Mutating a nanobody against a Melioribacter surface-adhesin protein E-like protein

The target was the surface-adhesin protein E-like domain-containing protein from Melioribacter.

Target sequence: MLILVYIIQIILPLFQSDSENWVPVENYREGKLYVDASSLKKFDDDYYVWVLEEHDPPVKIESIDKKIYKTKTYFVINKPSKRYSIIQIIFYDINNNVLKSYSYNISEQVKYTSPILEGSKIESVMIQCIMLTDVRKPTNN

Starting nanobody (numbered sequentially, not by an antibody scheme): EVQLVESGGGLVQTGDSLRLSCAASGSTSPFLEMAWFRQAPGKQRELVARVLLLGSTEYADFAKVRFTISRDTAKQTVYLQMSSLRPEDTAVYYCAVAGLGFSYWGQGTQVTVSS

Here is the predicted structure of the unmutated complex.
């Protein structure tokens, strides 16, 4: 009986973490920024990744009546061109209820609309994606 | 449809300040990014600064100290405050918005900095 309860308590947290795995973005010090290592995909030179940002203080925009405590954003990031696009963005309240979601179409002609600037938040996300997928080359080459 | 109206360009002297404005209209969804780009004669168009929907800002290295981007979300207007202008800042400055699967561009406003 006791051994079975102990196994369940260990297994249950692992199953919950396997659905999402929020890894802090190591080179970002201005707030709470994470990438989902479980959903991170690399196809050719593109990274597809969910990014979580926690807002403290929470943020208010006019199109959304409630304060925004978390944002999840689905990015496509291209390292060779140093460009990215946003595919989806989701805003959450304090209780993790979805306040609003926006989805954006990208095409082969306009796949990467935004430049990645040196020192930017999105550059830190890209570096974290590289670290999580390129374990054989820990140097910055 | 999305329309962008830039204003505030002109001829100024080295060391002067200038404020660019861009009013965006024609979208029912919020713009995820509002940005300023510039293109000097014979050069490629380059990002100067951008401001994201939740208010964070990002700058090109040449702009980090001398330029400030801001947005008025109620007016859907983006501003670029430029100070300590130099002749190498001479360019056409373009307003841009993103976040609907397209990039939308204004017609540009000329900034000329004389020595």
């Amino acid at each position: 009986m006791l051994i079975l309860v102990y196994i369940i308590q260990i297994i249950l947290p692992l199953f919950q973490s396997d659905s999402e795995n929020w890894v802090p973005v190591e080179n970002y010090r201005e707030g709470k920024l994470y990438v989902d290592a479980s959903s991170l995909k690399k196809f050719d030179d593109d990274y597809y990744v969910w990014v979580l940002e926690e807002h403290d203080p929470p943020v208010k925009i006019e199109s959304i009546d409630k304060k925004i405590y978390k944002t999840k954003t689905y990015f496509v990031i291209n390292k060779p061109s140093k460009r990215y696009s946003i595919i989806q963005i989701i805003f959450y309240d304090i209780n993790n209820n979805v306040l609003k979601s926006y989805s954006y179409n990208i095409s082969e002609q306009v796949k990467y609309t935004s430049p990645i600037l040196e020192g930017s938040k999105i550059e830190s996300v890209m570096i974290q994606c590289i670290m999580l997928t390129d374990v054989r080359k820990p140097t910055n080459n | 449809e999305v329309q962008l109206v830039e204003s505030g360009g002109g001829l100024v002297q080295t060391g002067d300040s200038l404020r660019l404005s861009c009013a965006a209209s024609g979208s029912t969804s919020p713009f995820l990014e509002m940005a300023w780009f510039r293109q000097a004669p014979g050069k490629q168009r380059e990002l100067v600064a951008r401001v994201l929907l939740l208010g964070s800002t990002e700058y090109a290295d040449f702009a980090k100290v001398r330029f400030t981007i801001s947005r008025d979300t109620a007016k859907q207007t983006v501003y670029l405050q430029m100070s300590s202008l130099r002749p190498e800042d001479t360019a056409v400055y373009y307003c841009a918005v993103a976040g609907l699967g397209f990039s939308y561009w204004g017609q540009g406003t000329q900034v000329t900095v004389s020595s």

All structures and binding changes here were computed predictions, not experimental observations.

1. Predicted affinity for E33Y: compromised. In the starting design, the first incumbent, this CDR1 glutamate hydrogen-bonded to target Y84 and S114. The mutant could not be placed reliably on the target, so it is only an inference that the bulky ring, with its neighbours unchanged, failed to replace those bonds.

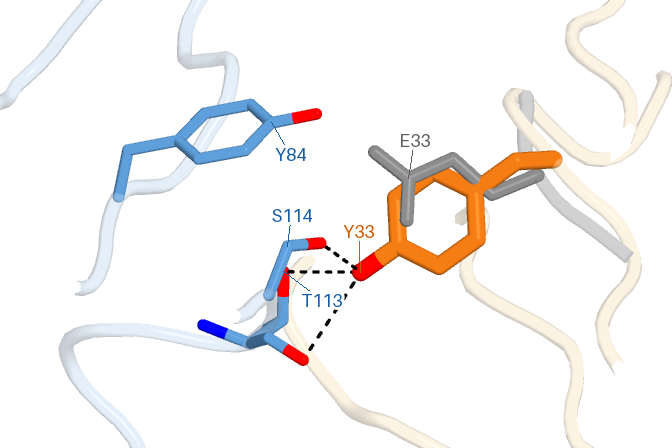
E33Y beside target Y84, T113 and S114, with the old side chain gray, the new one orange and target residues blue. Only one of the repeated predictions is pictured each time, with dashes for its possible hydrogen bonds; the description keeps to bonds found in a majority of the models.

2. Carrying L52V/Y59W, the nanobody was predicted to bind far more weakly than the incumbent. Both CDR2 residues had been marginal, with L52 grazing target Y84 and Y59 grazing target L117. No dependable binding mode emerged, and such light contacts did not explain so large a loss.

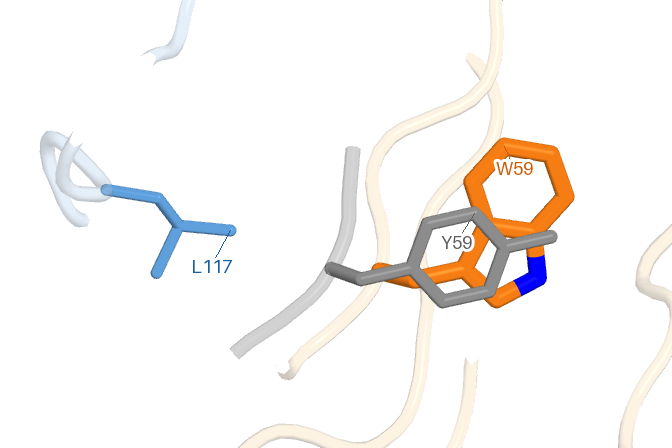
Y59W beside target L117.

3. P30W/R50Y was predicted to strongly disfavor complex formation. P30 in CDR1 had rested against target Y102, while R50 in CDR2 lay against target Y84 and hydrogen-bonded to the backbone of target P115. Large aromatics may have fitted poorly, but the mutant's placement was uncertain and neither mutation was isolated.

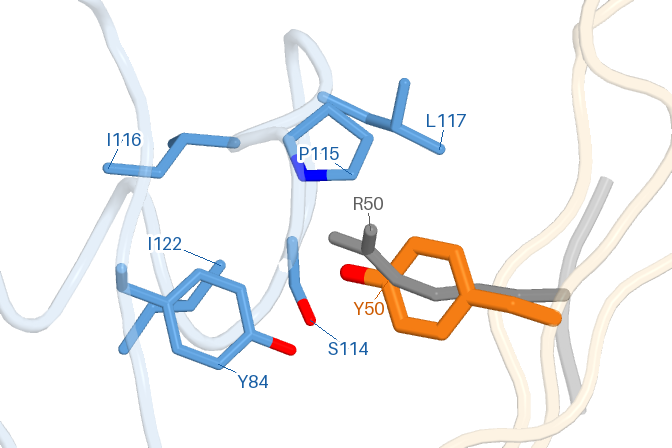
R50Y with target Y84, P115 and nearby residues.

4. The short version for L32V/E33V: much worse predicted binding. In CDR1, L32 had covered a hydrophobic patch of target I86, I89 and Y104, next to the hydrogen bonds made by binder E33. Valine has less reach than leucine and no polar group, so both interactions may have suffered, though there was no trustworthy structure to check.

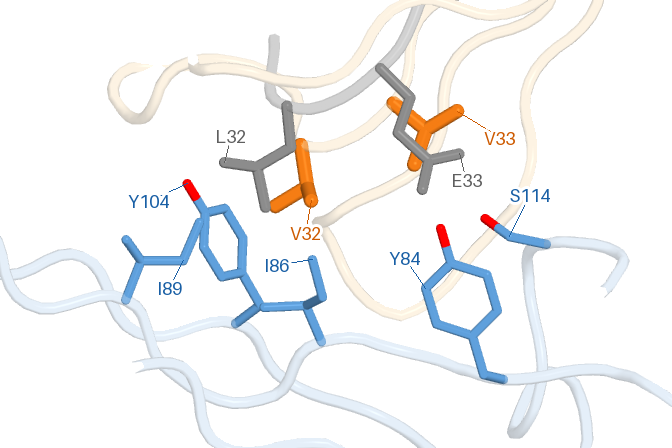
L32V/E33V with target Y84, I86, I89, Y104 and S114.

5. Expected affinity for R50Q/L53Q/G101Q: severely compromised. The mutations removed the arginine bonded to the backbone of target P115, put a polar amide where CDR2 had met target I61 and F91, and enlarged a CDR3 glycine near target N105 and V110. Any of these could have hurt, and the model settled on no clear arrangement.

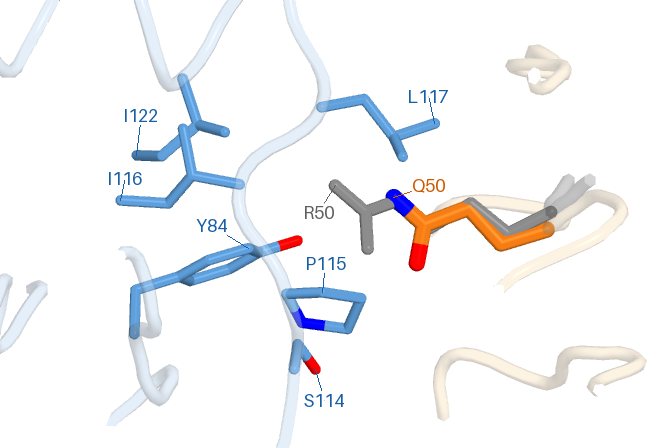
R50Q with target Y84, P115 and nearby residues.

6. With S29R/L32Y/E33Y, all in CDR1, the nanobody was predicted to be a stronger binder than the incumbent. S29 had only brushed target Y102, whereas R29 reached the backbone of target S103 with a hydrogen bond. Y32 kept the contacts with target I86 and I89 and traded target Y104 for Y84. Y33 lay against target S114 and still bonded to it, but not to target Y84. Since E33Y alone had lost, its companions apparently either accommodated it or outweighed its cost. This design became the incumbent.

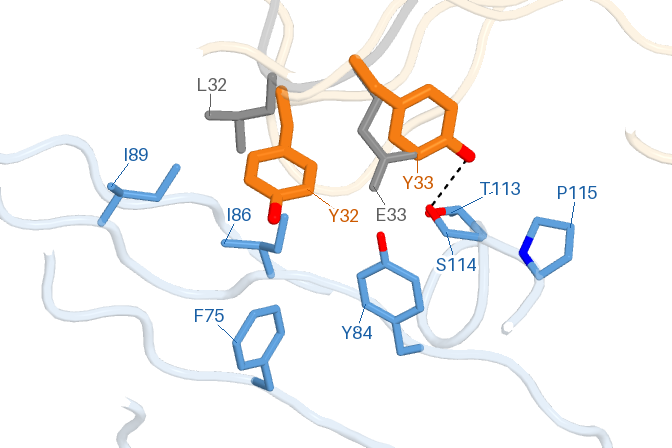
L32Y/E33Y with target residues including Y84, I86, I89 and S114.

7. P30F/L53M heavily disfavored complex formation in the model. F30 still met target Y102, and M53 held target F91 but let go of target I61. The nanobody also shifted, losing the hydrogen bonds from its R29 to target S103 and from its Y33 to target S114. The cost plausibly came from that displacement.

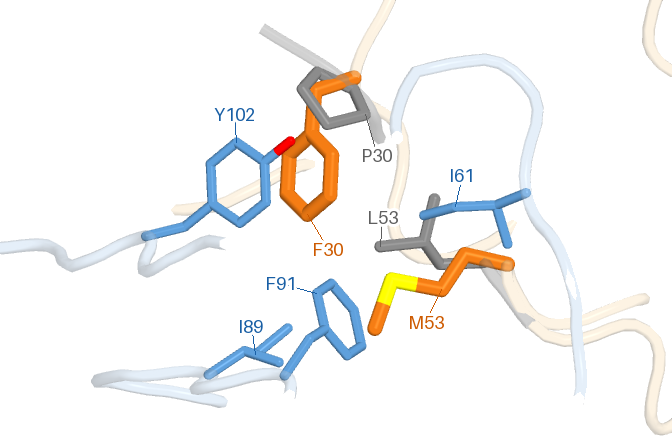
P30F/L53M with target I61, I89, F91 and Y102.

8. In short, for L100V: better predicted binding. The CDR3 leucine had pressed against target Y104, which the valine hardly reached, while the backbone of binder P30 gained a hydrogen bond to that same tyrosine. The smaller side chain may have made room for this bond. V100 was carried forward in the new incumbent.

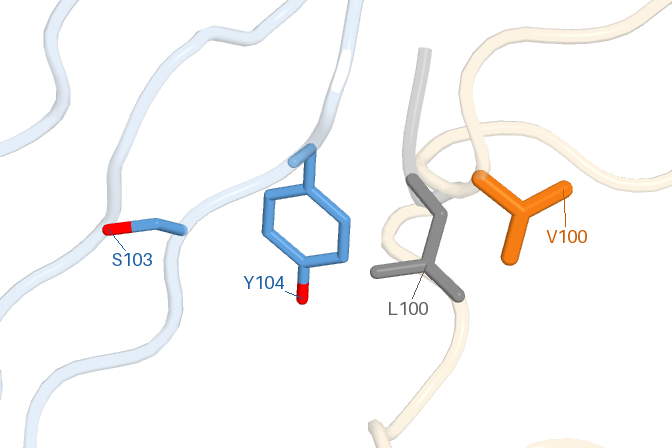
L100V beside target S103 and Y104.

9. Modelled affinity for Y33E/L54G/V100I: sharply reduced. E33 recovered its bonds to target Y84 and S114, and I100 leaned on target Y104. In CDR2, however, glycine left only faint contacts where L54 had sat against target V59. Elsewhere, binder S56 gained a bond to target K121, binder L53 moved from target I61 to Y102, and one like-charge pairing gave way to another, binder D72 near target E62. Losing the leucine was a plausible cause, but it was not tested alone.

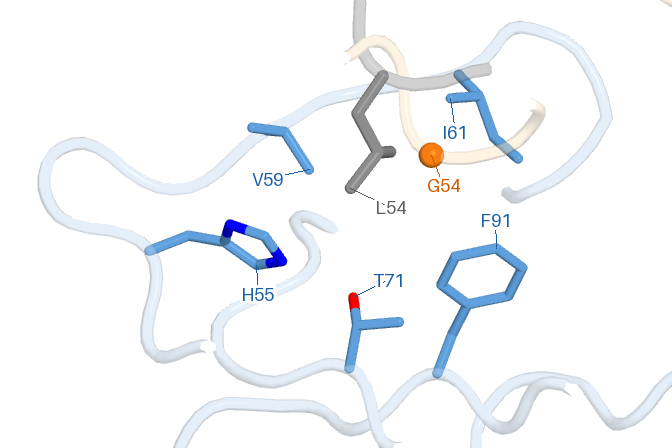
L54G with target H55, V59, I61, T71 and F91.

10. Carrying P30E, the nanobody was expected to be a far weaker binder than the incumbent. The proline had sat against target Y102, with its backbone bonded to target Y104. No convincing complex was found for the mutant. A flexible, charged side chain presumably suited this aromatic surface much less than a compact nonpolar ring.

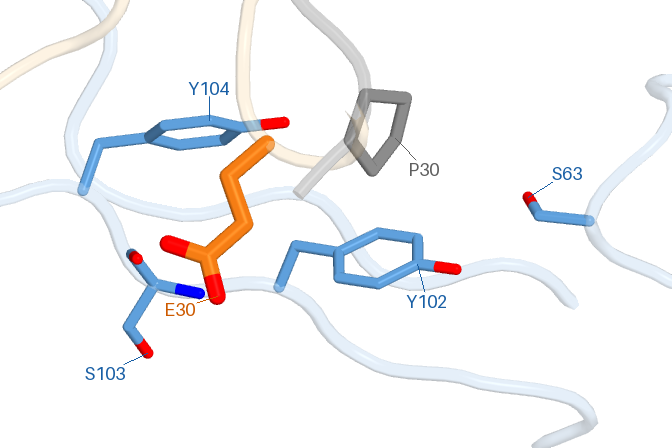
P30E laid onto the incumbent's pose, with target S63, Y102, S103 and Y104.

11. L53V was computed to strongly disfavor complex formation. The leucine had contacted target I61, and with valine the nanobody had no well-defined position. Because valine is also hydrophobic, its shorter reach was the likelier problem.

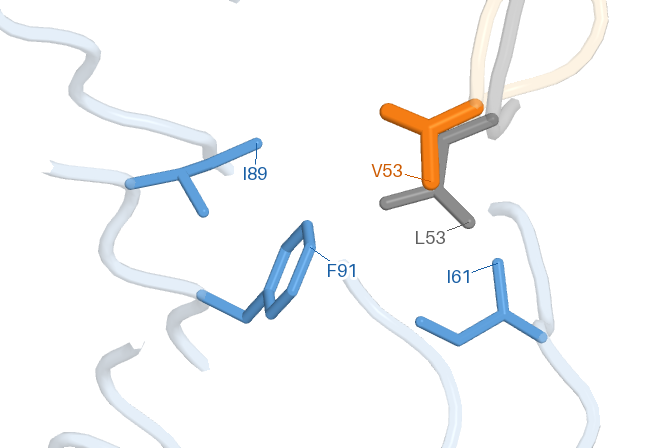
L53V with target I61, I89 and F91.

12. The short version for Y32F/Y33F/Y59F: much poorer expected binding. Each mutation removed only a hydroxyl. Y32 had by now engaged target F75, Y84, I86 and I89, of which F32 retained just I86. F33 stayed against target S114 but could not hydrogen-bond to it, and F59 lost a faint contact with target L117. Binder R29 also left target Y102, although V100 closed in on target Y104. The CDR1 hydroxyls probably helped seat the loop, but their effects were not separated.

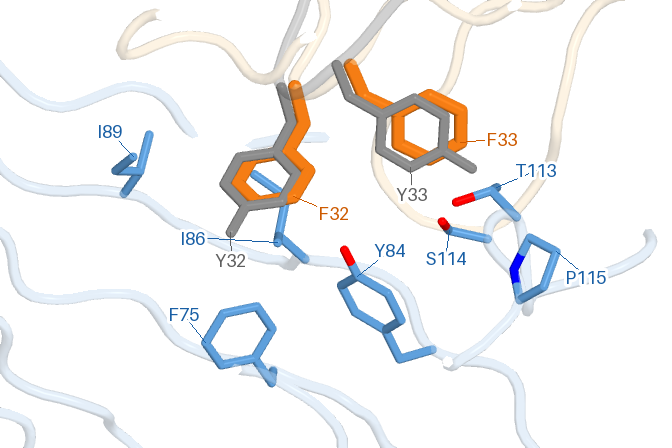
Y32F/Y33F with target residues including F75, Y84, I86, I89 and S114.

13. Predicted affinity for P30G: reduced. Glycine preserved the backbone bond to target Y104 but had no ring to lay against target Y102. Next door, binder R29 lost its hold on target Y102, S103 and Y104, and added packing by binder Y32 and L54 did not compensate. The rigid proline may therefore have helped aim the arginine as well.

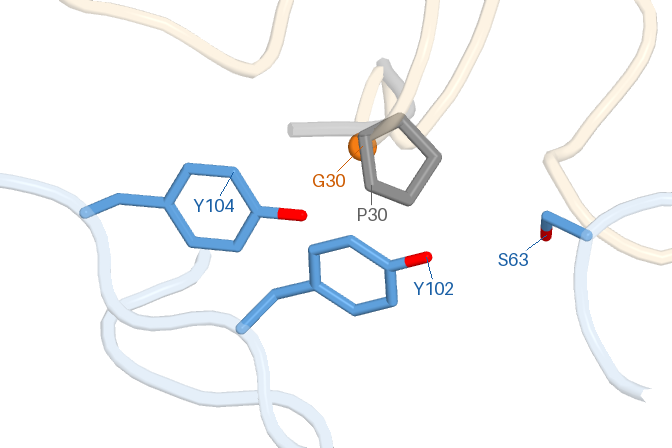
P30G with target S63, Y102 and Y104.

14. With Y33I/Y59R/G99I, the nanobody was predicted to bind far less well than the incumbent. Isoleucine could not supply the hydroxyl that Y33 had offered target S114. Arginine added charge near target L117, and the CDR3 mutation added bulk where glycine had skimmed target I86 and Y104. The modelled complex was too uncertain to show which mattered.

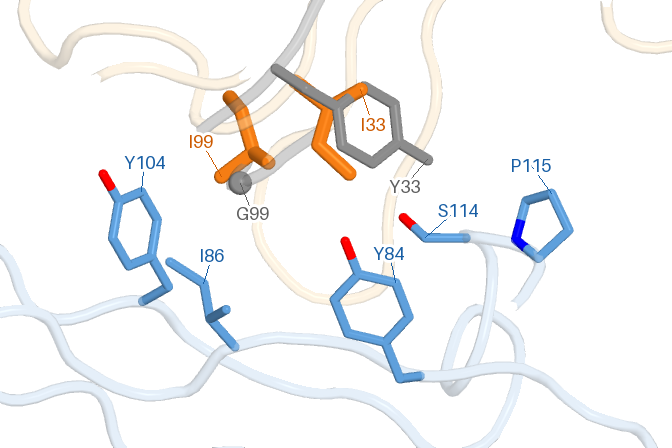
Y33I/G99I with target Y84, I86, Y104, S114 and P115.

15. R29S, a return to the starting residue, was predicted to greatly disfavor complex formation. The arginine had lain along target Y102 and Y104 while bonding to the backbone between them, and serine merely grazed that stretch. Framework A74 also lost its backbone bond to target E62. New contacts from binder Y33 to target T113 and from binder L54 to target F91 did not offset the losses. This single mutation showed how much the incumbent relied on R29.

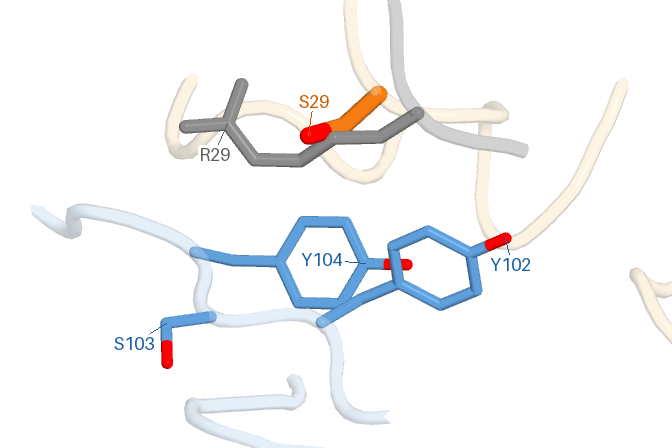
R29S with target Y102, S103 and Y104.

16. In short, for L53I/G101P: better predicted binding. I53 exchanged firm contact with target I61 for light touches on target I61, I89, F91 and Y104, and neighbouring binder L54 gained packing against target F91. P101, like the glycine before it, only brushed target N105 and V110. A better-seated CDR2 or a stiffer CDR3 could have explained the gain, so neither mutation could take sole credit. Both were kept.

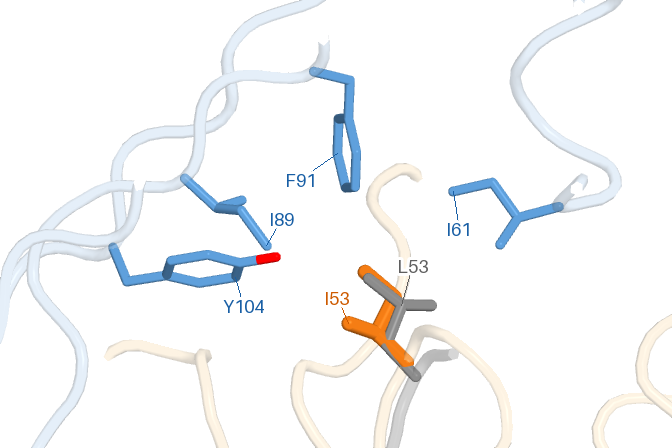
L53I with target I61, I89, F91 and Y104.

The best design overall was design 16, which carried S29R/L32Y/E33Y/L53I/L100V/G101P. It was predicted to bind far better than the start, with a confidently modelled interface.

Final sequence: EVQLVESGGGLVQTGDSLRLSCAASGSTRPFYYMAWFRQAPGKQRELVARVLILGSTEYADFAKVRFTISRDTAKQTVYLQMSSLRPEDTAVYYCAVAGVPFSYWGQGTQVTVSS

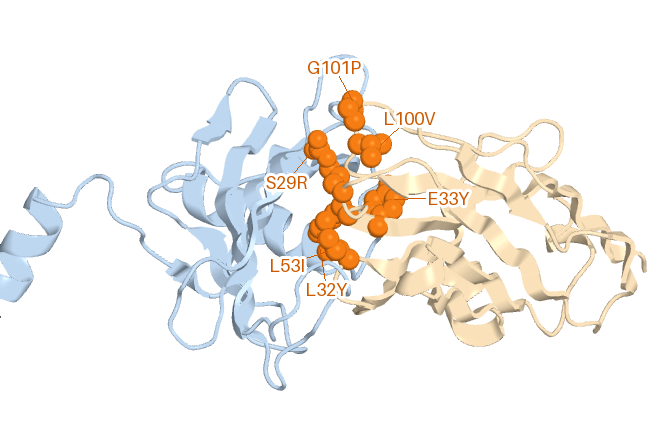
The whole final complex, with the target pale blue, the binder pale orange and side chains that differ from the start as orange spheres.

The predictions favored a CDR1 fitted closely to the target's aromatic and hydrophobic strand residues. That meant a long, hydrogen-bonding arginine at binder position 29 and a compact proline at 30, together engaging target Y102 through Y104. Alongside them, tyrosine at 32 covered target F75, Y84 and I86, and tyrosine at 33 bonded to target S114, although E33Y alone was unfavorable.

In CDR2, the favored designs kept R50 bonded to the backbone of target P115, leucine or isoleucine at 53, and L54, which ended up against target H55, V59 and F91. In CDR3, valine was preferred to leucine at 100, and proline at 101 did well together with I53. Framework F37 and L47 covered target P115 and L117 but were never varied, and neither was binder D61, which remained near the like-charged target E118.

The clearest things to avoid, according to single-mutation predictions, were serine at binder position 29, glutamate or glycine at 30, and valine at 53. Large aromatics at 30, replacing R50, removing the L54 side chain and stripping the tyrosine hydroxyls also fared badly, but were only tested in combinations.